Biochemist: The target is a Knr4/Smi1-like domain-containing protein, with this sequence: MNVEDFKQLLDERKRSHPIWFELPSDRLASQTQILEAQQALGLQLPADYTWFLKECGGGYFALAMLYSLDSSSDFHLVQINRAHPAITGRHLLFSENGCGDFYGFRIENRHCLAPVEFFDHSCGQWQTSRYNGLLSFLAEVALSN

The starting minibinder is: MKKFNKREFKKYEELIDLLYKKYGGNEEFSKAYYEFQGELESKDFKDESELVKIAKKFLKDLSEFEQKELKLKK

In silico complex, binder last:
Amino acid sequence: MNVEDFKQLLDERKRSHPIWFELPSDRLASQTQILEAQQALGLQLPADYTWFLKECGGGYFALAMLYSLDSSSDFHLVQINRAHPAITGRHLLFSENGCGDFYGFRIENRHCLAPVEFFDHSCGQWQTSRYNGLLSFLAEVALSN
Amino acid sequence: MKKFNKREFKKYEELIDLLYKKYGGNEEFSKAYYEFQGELESKDFKDESELVKIAKKFLKDLSEFEQKELKLKK
């Protein structure tokens, strides 16, 4: 899914499901915050994630929660990844569910790969998912019920 | 000691409290809200993931309220 299609879906969901967006998202990330986060994590974030952080912010986002770069957030990307060293050796965490599971990107050569992976806490392992990228993940997990 | 992920349920509580403050006077919303409260009272709260499921079901049950009451205002 590209950014233009995602923006159309997001606008449609805001009209059809306004209650999903009643909580404010986290503050939009600045370019400086993105650069500082990439330095702290030692990697380059996916382009669609940096777009999302700048344009949508993160935190509460419709029916999902995504880690943001808002310094006041309980869901700060850098802080959350630093808190889970046992599972972040080859993955960047970017979201979680209410059941102790995580979503992440595989890291290779200091870059995030686009496919979304899932960490199932009950089996303790990373698994492939059906989501080929962040925006397709958001379309299904955040913008569908 | 096992810890539940209270962060996830807390975000749904915040949303639902905001919705109640805003729409609690609407009869269709209040009916769905009352059923949601009844489900919370009837469930075993040992597993936080069941609380999240109940919260998500409540938001799904509000789809008709959204269609009838909120889209017409926008």

Structural biologist: All the structures and outcomes here are computed, and none is measured in the lab.

Biochemist: What does K56I/E66D do to the starting design, our initial template?

Structural biologist: Predicted binding is reduced. In the template, binder E66 on helix 3 hydrogen-bonds to target H17 and the backbone of I19, while K56 only grazes target N145. The shorter aspartate may not reach those partners, but the variant has no reliable pose to confirm that.

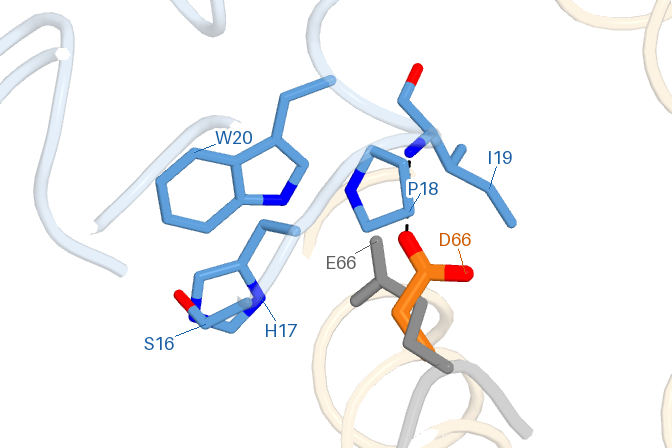
Binder E66D near target H17 and I19, with the old side chain gray, the new one orange and target residues blue. Here and below, any dashes link polar atoms that lie close in one sampled model; the description keeps to bonds found in a majority of the models.

Biochemist: And Y12D/K56S?

Structural biologist: It ranks far lower, with no dependable pose. Binder Y12 on helix 1 hydrogen-bonds to the backbone of target L63, and a short, charged aspartate is probably a poor substitute. K56S may contribute too.

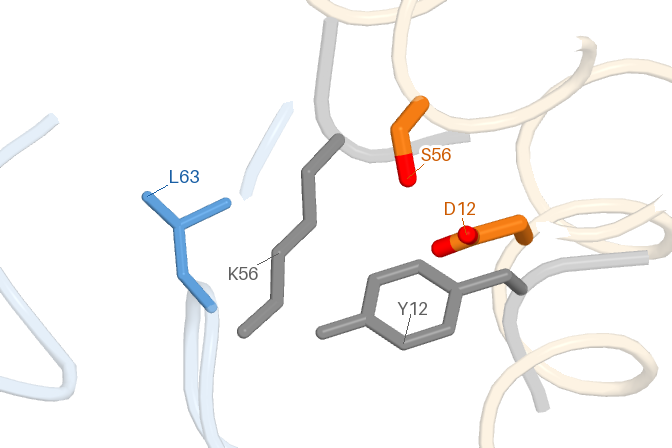
Y12D and K56S near target L63.

Biochemist: How does E14D/V52I fare?

Structural biologist: Predicted binding is essentially unchanged, so the template stays. Binder D14 keeps the glutamate's hydrogen bond to target Y60 but stops packing on L23. Position 52 goes from brushing target G98 to having no steady contact.

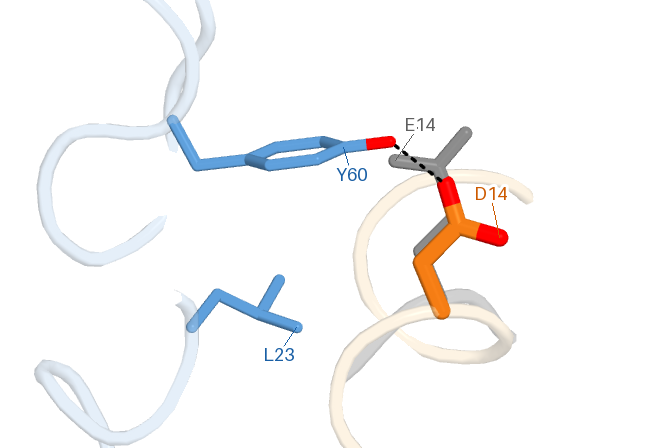
E14D near target L23 and Y60, with the old binder overlaid on the new pose.

Biochemist: What about E14D with R7M instead?

Structural biologist: That also ranks about level and is not kept. Binder R7 on helix 1 packs on target F75 and forms a salt bridge with E96, whereas methionine packs against E96 and G98, which may compensate. Here D14 retains both Y60 and L23.

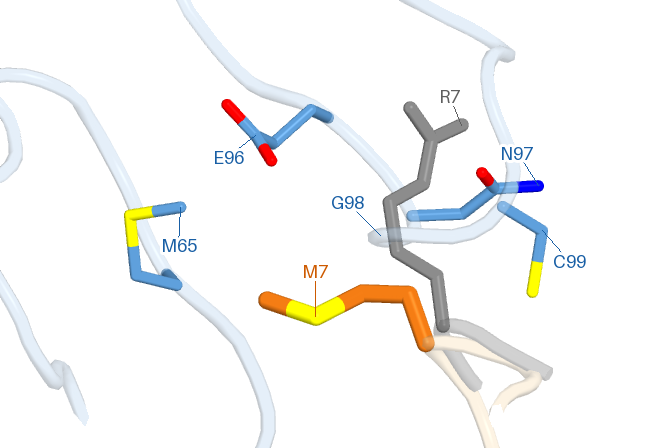
R7M near target E96 and G98, with the old binder overlaid on the new pose.

Biochemist: What happens with L19Q/L59F?

Structural biologist: The pair is expected to hurt. Binder L19 packs on target I19 and E22, and L59 lightly touches target I19, L63 and N145. Glutamine may weaken a hydrophobic contact, or phenylalanine may crowd the site, but the pose is too uncertain to tell.

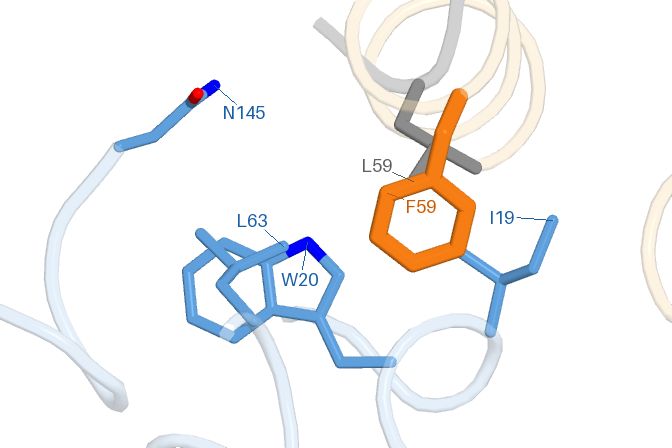
L59F near target I19, W20, L63 and N145.

Biochemist: And E8K/K71M?

Structural biologist: This ranks lower. In the template, binder E8 rests on target G98 and K71 on target S16. With no trustworthy pose, I cannot say whether the charge reversal or the methionine is responsible.

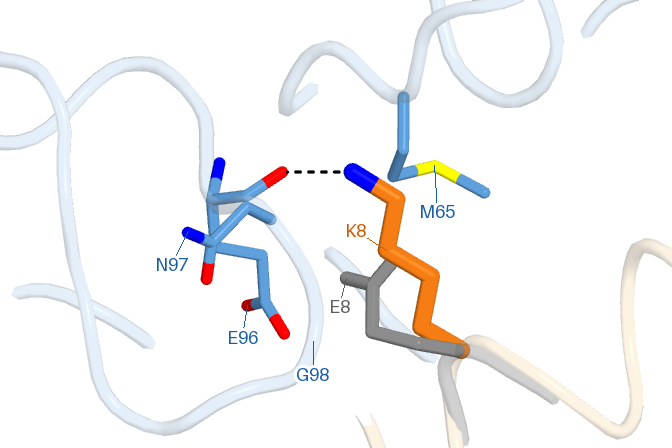
E8K near target M65, E96 and G98.

Biochemist: How about R7I/L70V?

Structural biologist: Predicted binding drops sharply, and no clear pose emerges. Isoleucine cannot form binder R7's salt bridge with target E96, and valine shortens the side chain that packs on target P18. Since R7M is tolerated, the lost charge alone is an unlikely explanation.

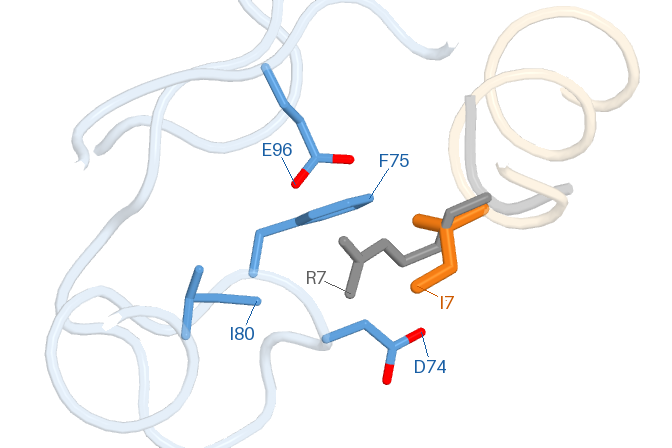
R7I near target D74, F75 and E96.

Biochemist: What does F4H/S42A give?

Structural biologist: Predicted binding is improved, and this becomes the template. Binder F4, in a loop, has no steady target contact, and histidine only skims target G98 and C99. Position 42 on helix 2 has none before or after. The contacts do not explain the gain.

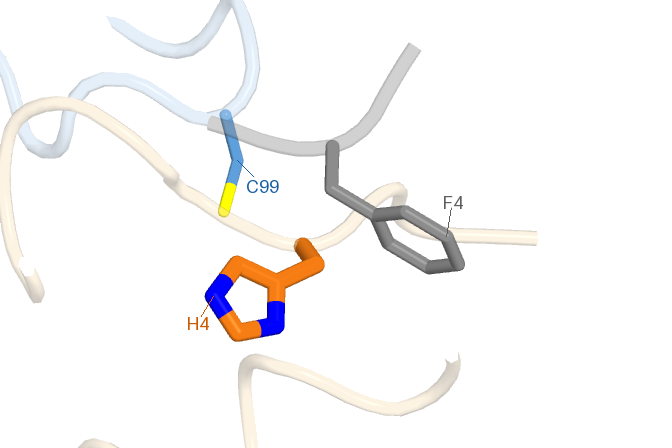
F4H near target C99, with the old binder overlaid on the new pose.

Biochemist: And S49Y/E64P on that background?

Structural biologist: The modelled interface improves, so both mutations are carried forward. Binder S49 on helix 3 has no steady contact in the template, while tyrosine reaches target C99. Position 64 stays off the target. Helix 1 also adjusts, with binder E8 gaining target M65 and E14 losing its hydrogen bond to Y60. The ring's added packing plausibly helps, though it is not tested alone.

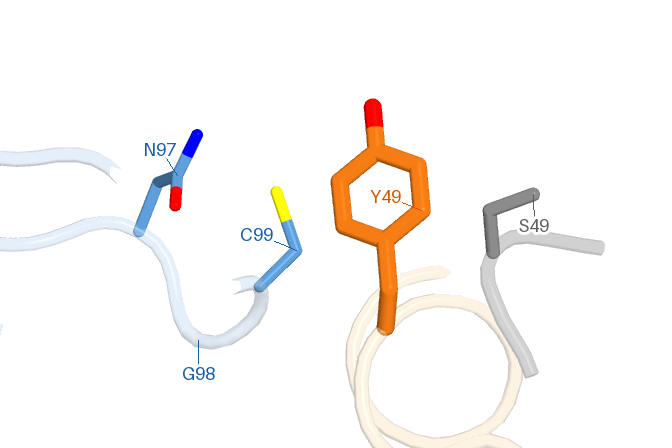
S49Y near target N97, G98 and C99.

Biochemist: What about E48M/L70N?

Structural biologist: That is expected to hurt badly. Binder position 48 remains marginal, but N70 trades leucine's packing on target P18 for hydrogen bonds to the backbone of R15 and S16. Binder Y12 also loses target M65. New polar bonds may not make up for lost nonpolar packing.

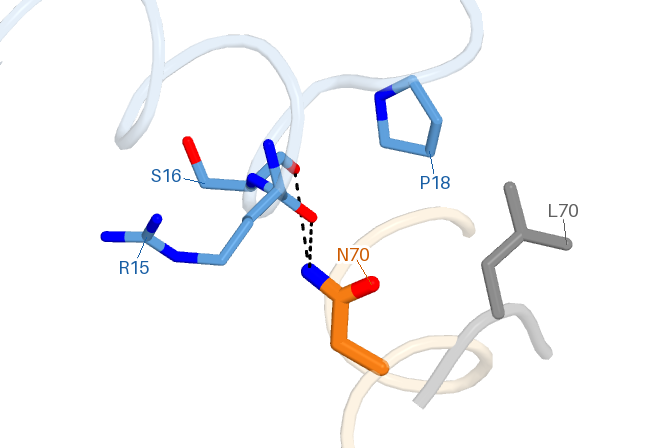
L70N near target R15, S16 and P18, with the old binder overlaid on the new pose.

Biochemist: How does L15Q/E48Q compare?

Structural biologist: It ranks much lower and cannot be placed reliably. Binder L15 on helix 1 lies against target E22, L23 and Y60, whereas E48 hardly reaches the target. I suspect the polar amide suits that largely hydrophobic patch poorly.

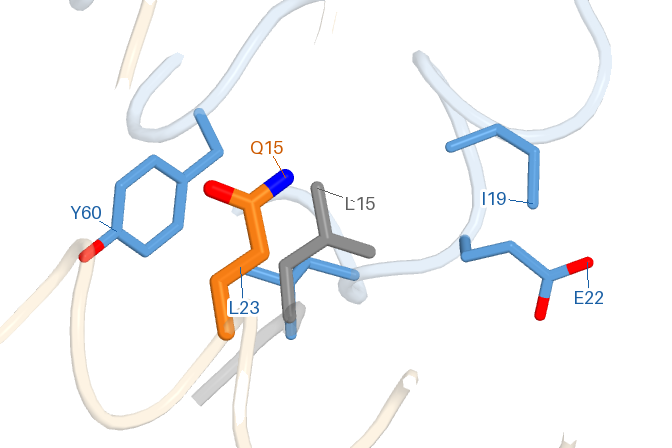
L15Q near target E22, L23 and Y60.

Biochemist: And E8W/E66S?

Structural biologist: The modelled interface deteriorates severely. Binder W8 adds target A64 and N97 to the glutamate's contacts around M65 and F75, and hydrogen-bonds to E96. But S66 loses target H17, P18 and I19, the pose shifts, and binder R7's salt bridge breaks. Either tryptophan's bulk or the lost anchor at 66 could be the cause.

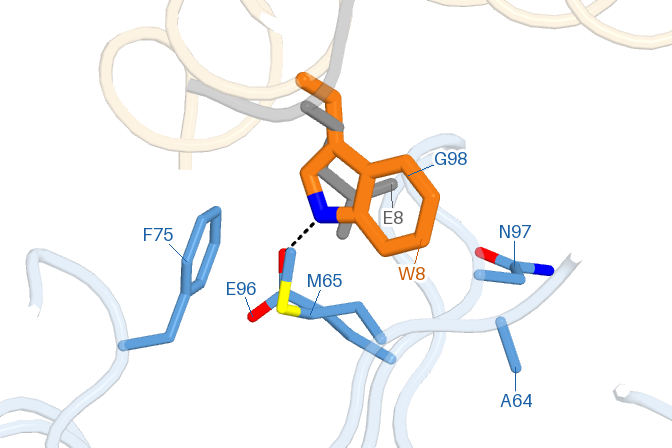
E8W near target A64, M65, F75 and E96.

Biochemist: What does E8V/L15W do?

Structural biologist: Predicted binding is greatly reduced. Binder V8 keeps target F75, E96 and G98 but loses M65. W15 gives up target E22 and reaches W20 and A62, while binder Y12 comes away from Y60 and M65. The large ring may disturb its neighbour's packing.

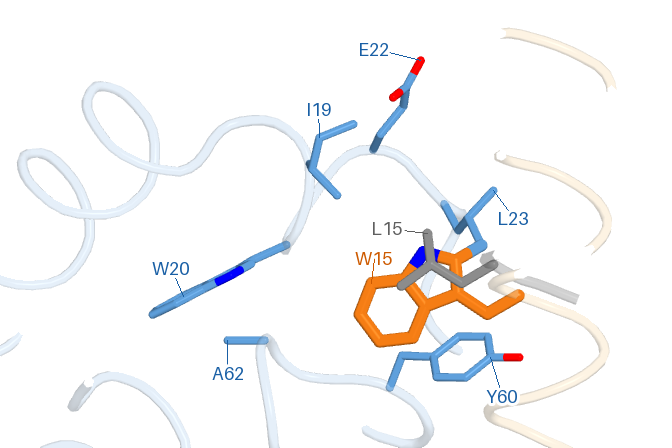
L15W near target W20, L23, Y60 and A62.

Biochemist: And K11E/Y49W?

Structural biologist: This ranks far below the template. The pose changes, with binder position 11 leaving target M65 and F75 for H17 and I19, and W49 losing the tyrosine's hold on C99. An acid may be unwelcome in the region around target D74 and E96, though the tryptophan could also be responsible.

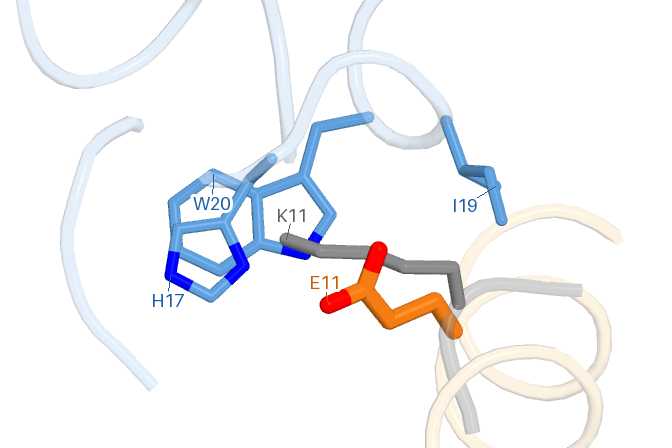
K11E near target H17, I19 and W20, with the old binder overlaid on the new pose.

Biochemist: How about E8I/L70V?

Structural biologist: It is expected to help, and it becomes the template. Binder E8 sits close to the like-charged target E96. Isoleucine removes that repulsion, keeps M65 and F75, and exchanges G98 for N97. V70 packs on target P18 as leucine does, and binder R7 and Y12 gain hydrogen bonds to the target backbone.

Lysine, tryptophan and valine at 8 also remove the acid, yet those variants rank lower, so fit or the accompanying mutation probably matters. This result also points to R7I as the likelier problem in R7I/L70V.

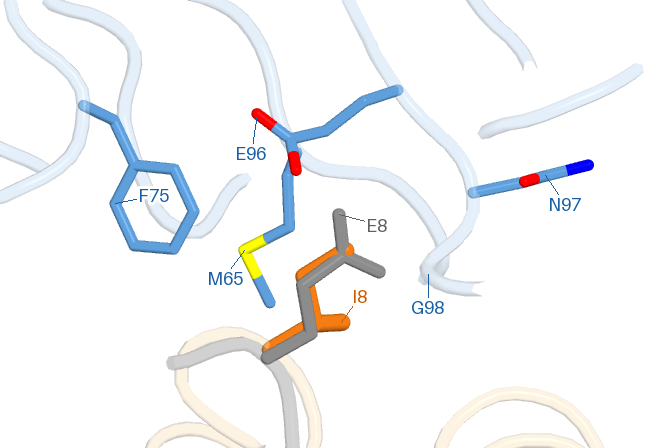
E8I near target M65, F75, E96 and N97.

Biochemist: What happens with L19P/K71M?

Structural biologist: Predicted binding falls steeply, leaving no credible pose. Binder K71 has no steady contact in this template, but L19 packs on target I19 and E22. Proline probably sacrifices that packing and, lacking a backbone NH, may distort helix 1.

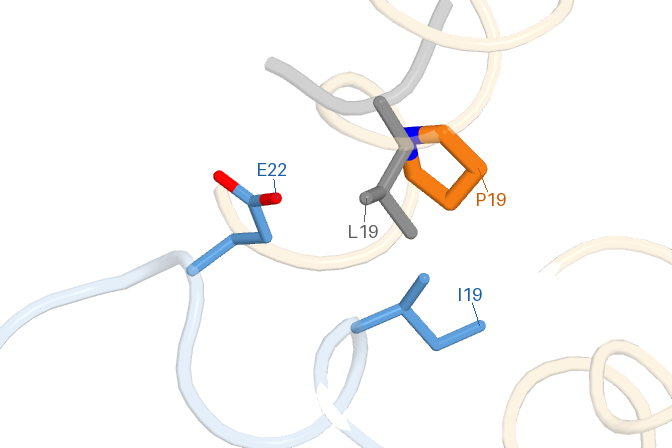
L19P near target I19 and E22, with the variant overlaid on the template's pose.

Biochemist: And K22R/L62M?

Structural biologist: The modelled interface deteriorates markedly. Binder R22 keeps the lysine's salt bridge with target E22, but M62 only grazes target I19, where leucine packs. Binder E66 loses target H17 and ends up near the like-charged E22. Leucine's branched shape may help seat helix 3.

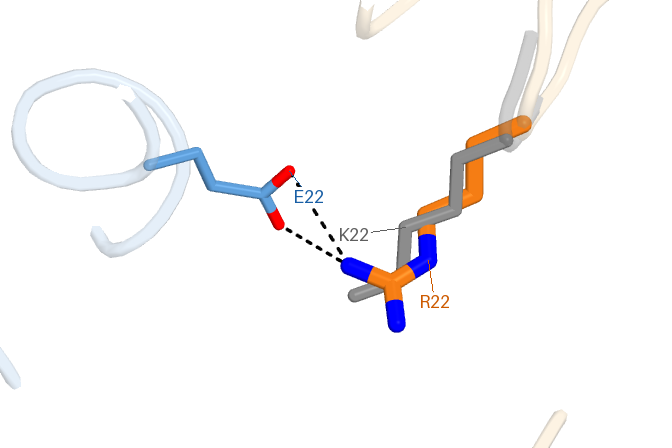
K22R near target E22.

Biochemist: What if K22R comes with K56L?

Structural biologist: That ranks lower. The salt bridge persists, and binder L56 still packs on target L63, but it cannot make the hydrogen bond that K56 forms with that residue's backbone in this template. Both K22R variants also lose binder L18's contact with target L23, so arginine may carry its own cost.

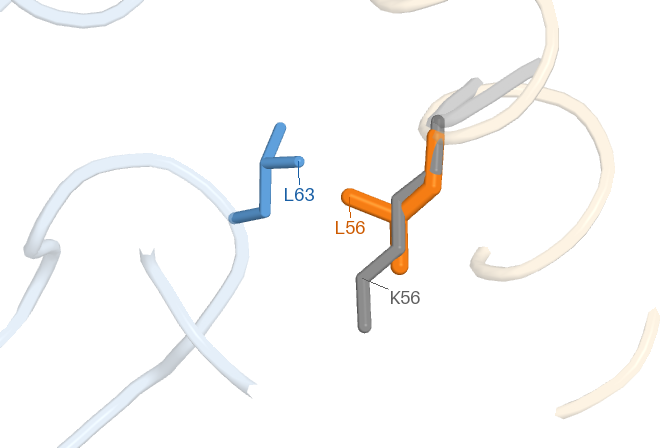
K56L near target L63.

Biochemist: And R7I/K74Q?

Structural biologist: Predicted binding is much weaker. Binder I7 packs on target D74 and F75, but loses arginine's salt bridge with E96 and hydrogen bond to the D74 backbone. Binder position 74 has no steady contact either way. Given methionine's earlier tolerance, position 7 may need a long, flexible side chain.

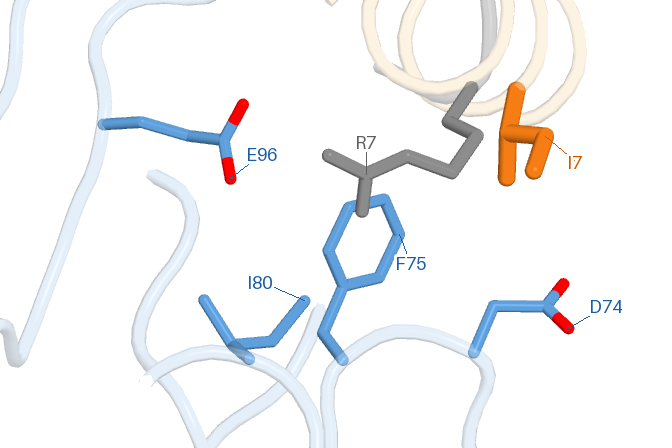
R7I near target D74, F75 and E96.

Biochemist: Which design comes out best overall?

Structural biologist: The one carrying F4H/E8I/S42A/S49Y/E64P/L70V, which ranks far above the start and has a confidently predicted interface.

Its sequence is: MKKHNKRIFKKYEELIDLLYKKYGGNEEFSKAYYEFQGELEAKDFKDEYELVKIAKKFLKDLSPFEQKEVKLKK

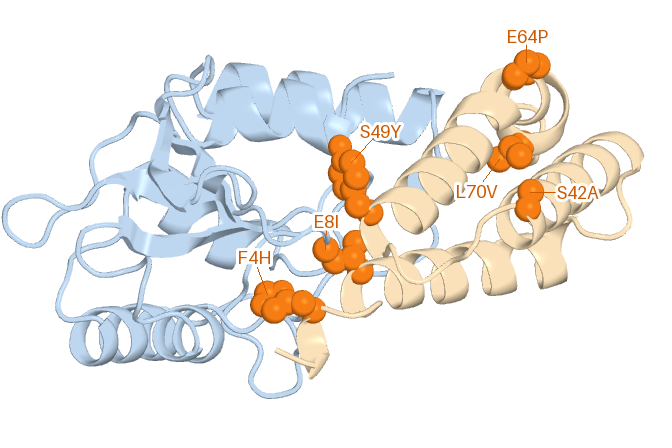
The final complex, with the target pale blue, the binder pale orange and side chains that differ from the start as orange spheres.

Biochemist: So what does this target want from a binder?

Structural biologist: The predictions favor an interface carried by helices 1 and 3, though paired mutations leave individual preferences tentative. On helix 1, they favor a long R7 reaching target E96, with I8 and K11 against M65 and F75. Y12 hydrogen-bonds to the target backbone from A62 to A64. Leucines at 15, 18 and 19 cover target I19, L23 and Y60, and K22 pairs with target E22. Position 14 accepts either acid.

On helix 3, they favor Y49 against target C99, K56 bonding to the L63 backbone, L62 on I19, a full-length E66 bonding to H17 and I19, and leucine or valine at 70 on P18.

They argue against isoleucine at 7, acids at 11 or 12, glutamine at 15 or 19, proline at 19, arginine at 22, shorter side chains at 66 and asparagine at 70. Tryptophan at 8, 15 or 49 also appears only in variants that rank far lower, so moderate side chains that preserve their neighbours' contacts look preferable to extra bulk.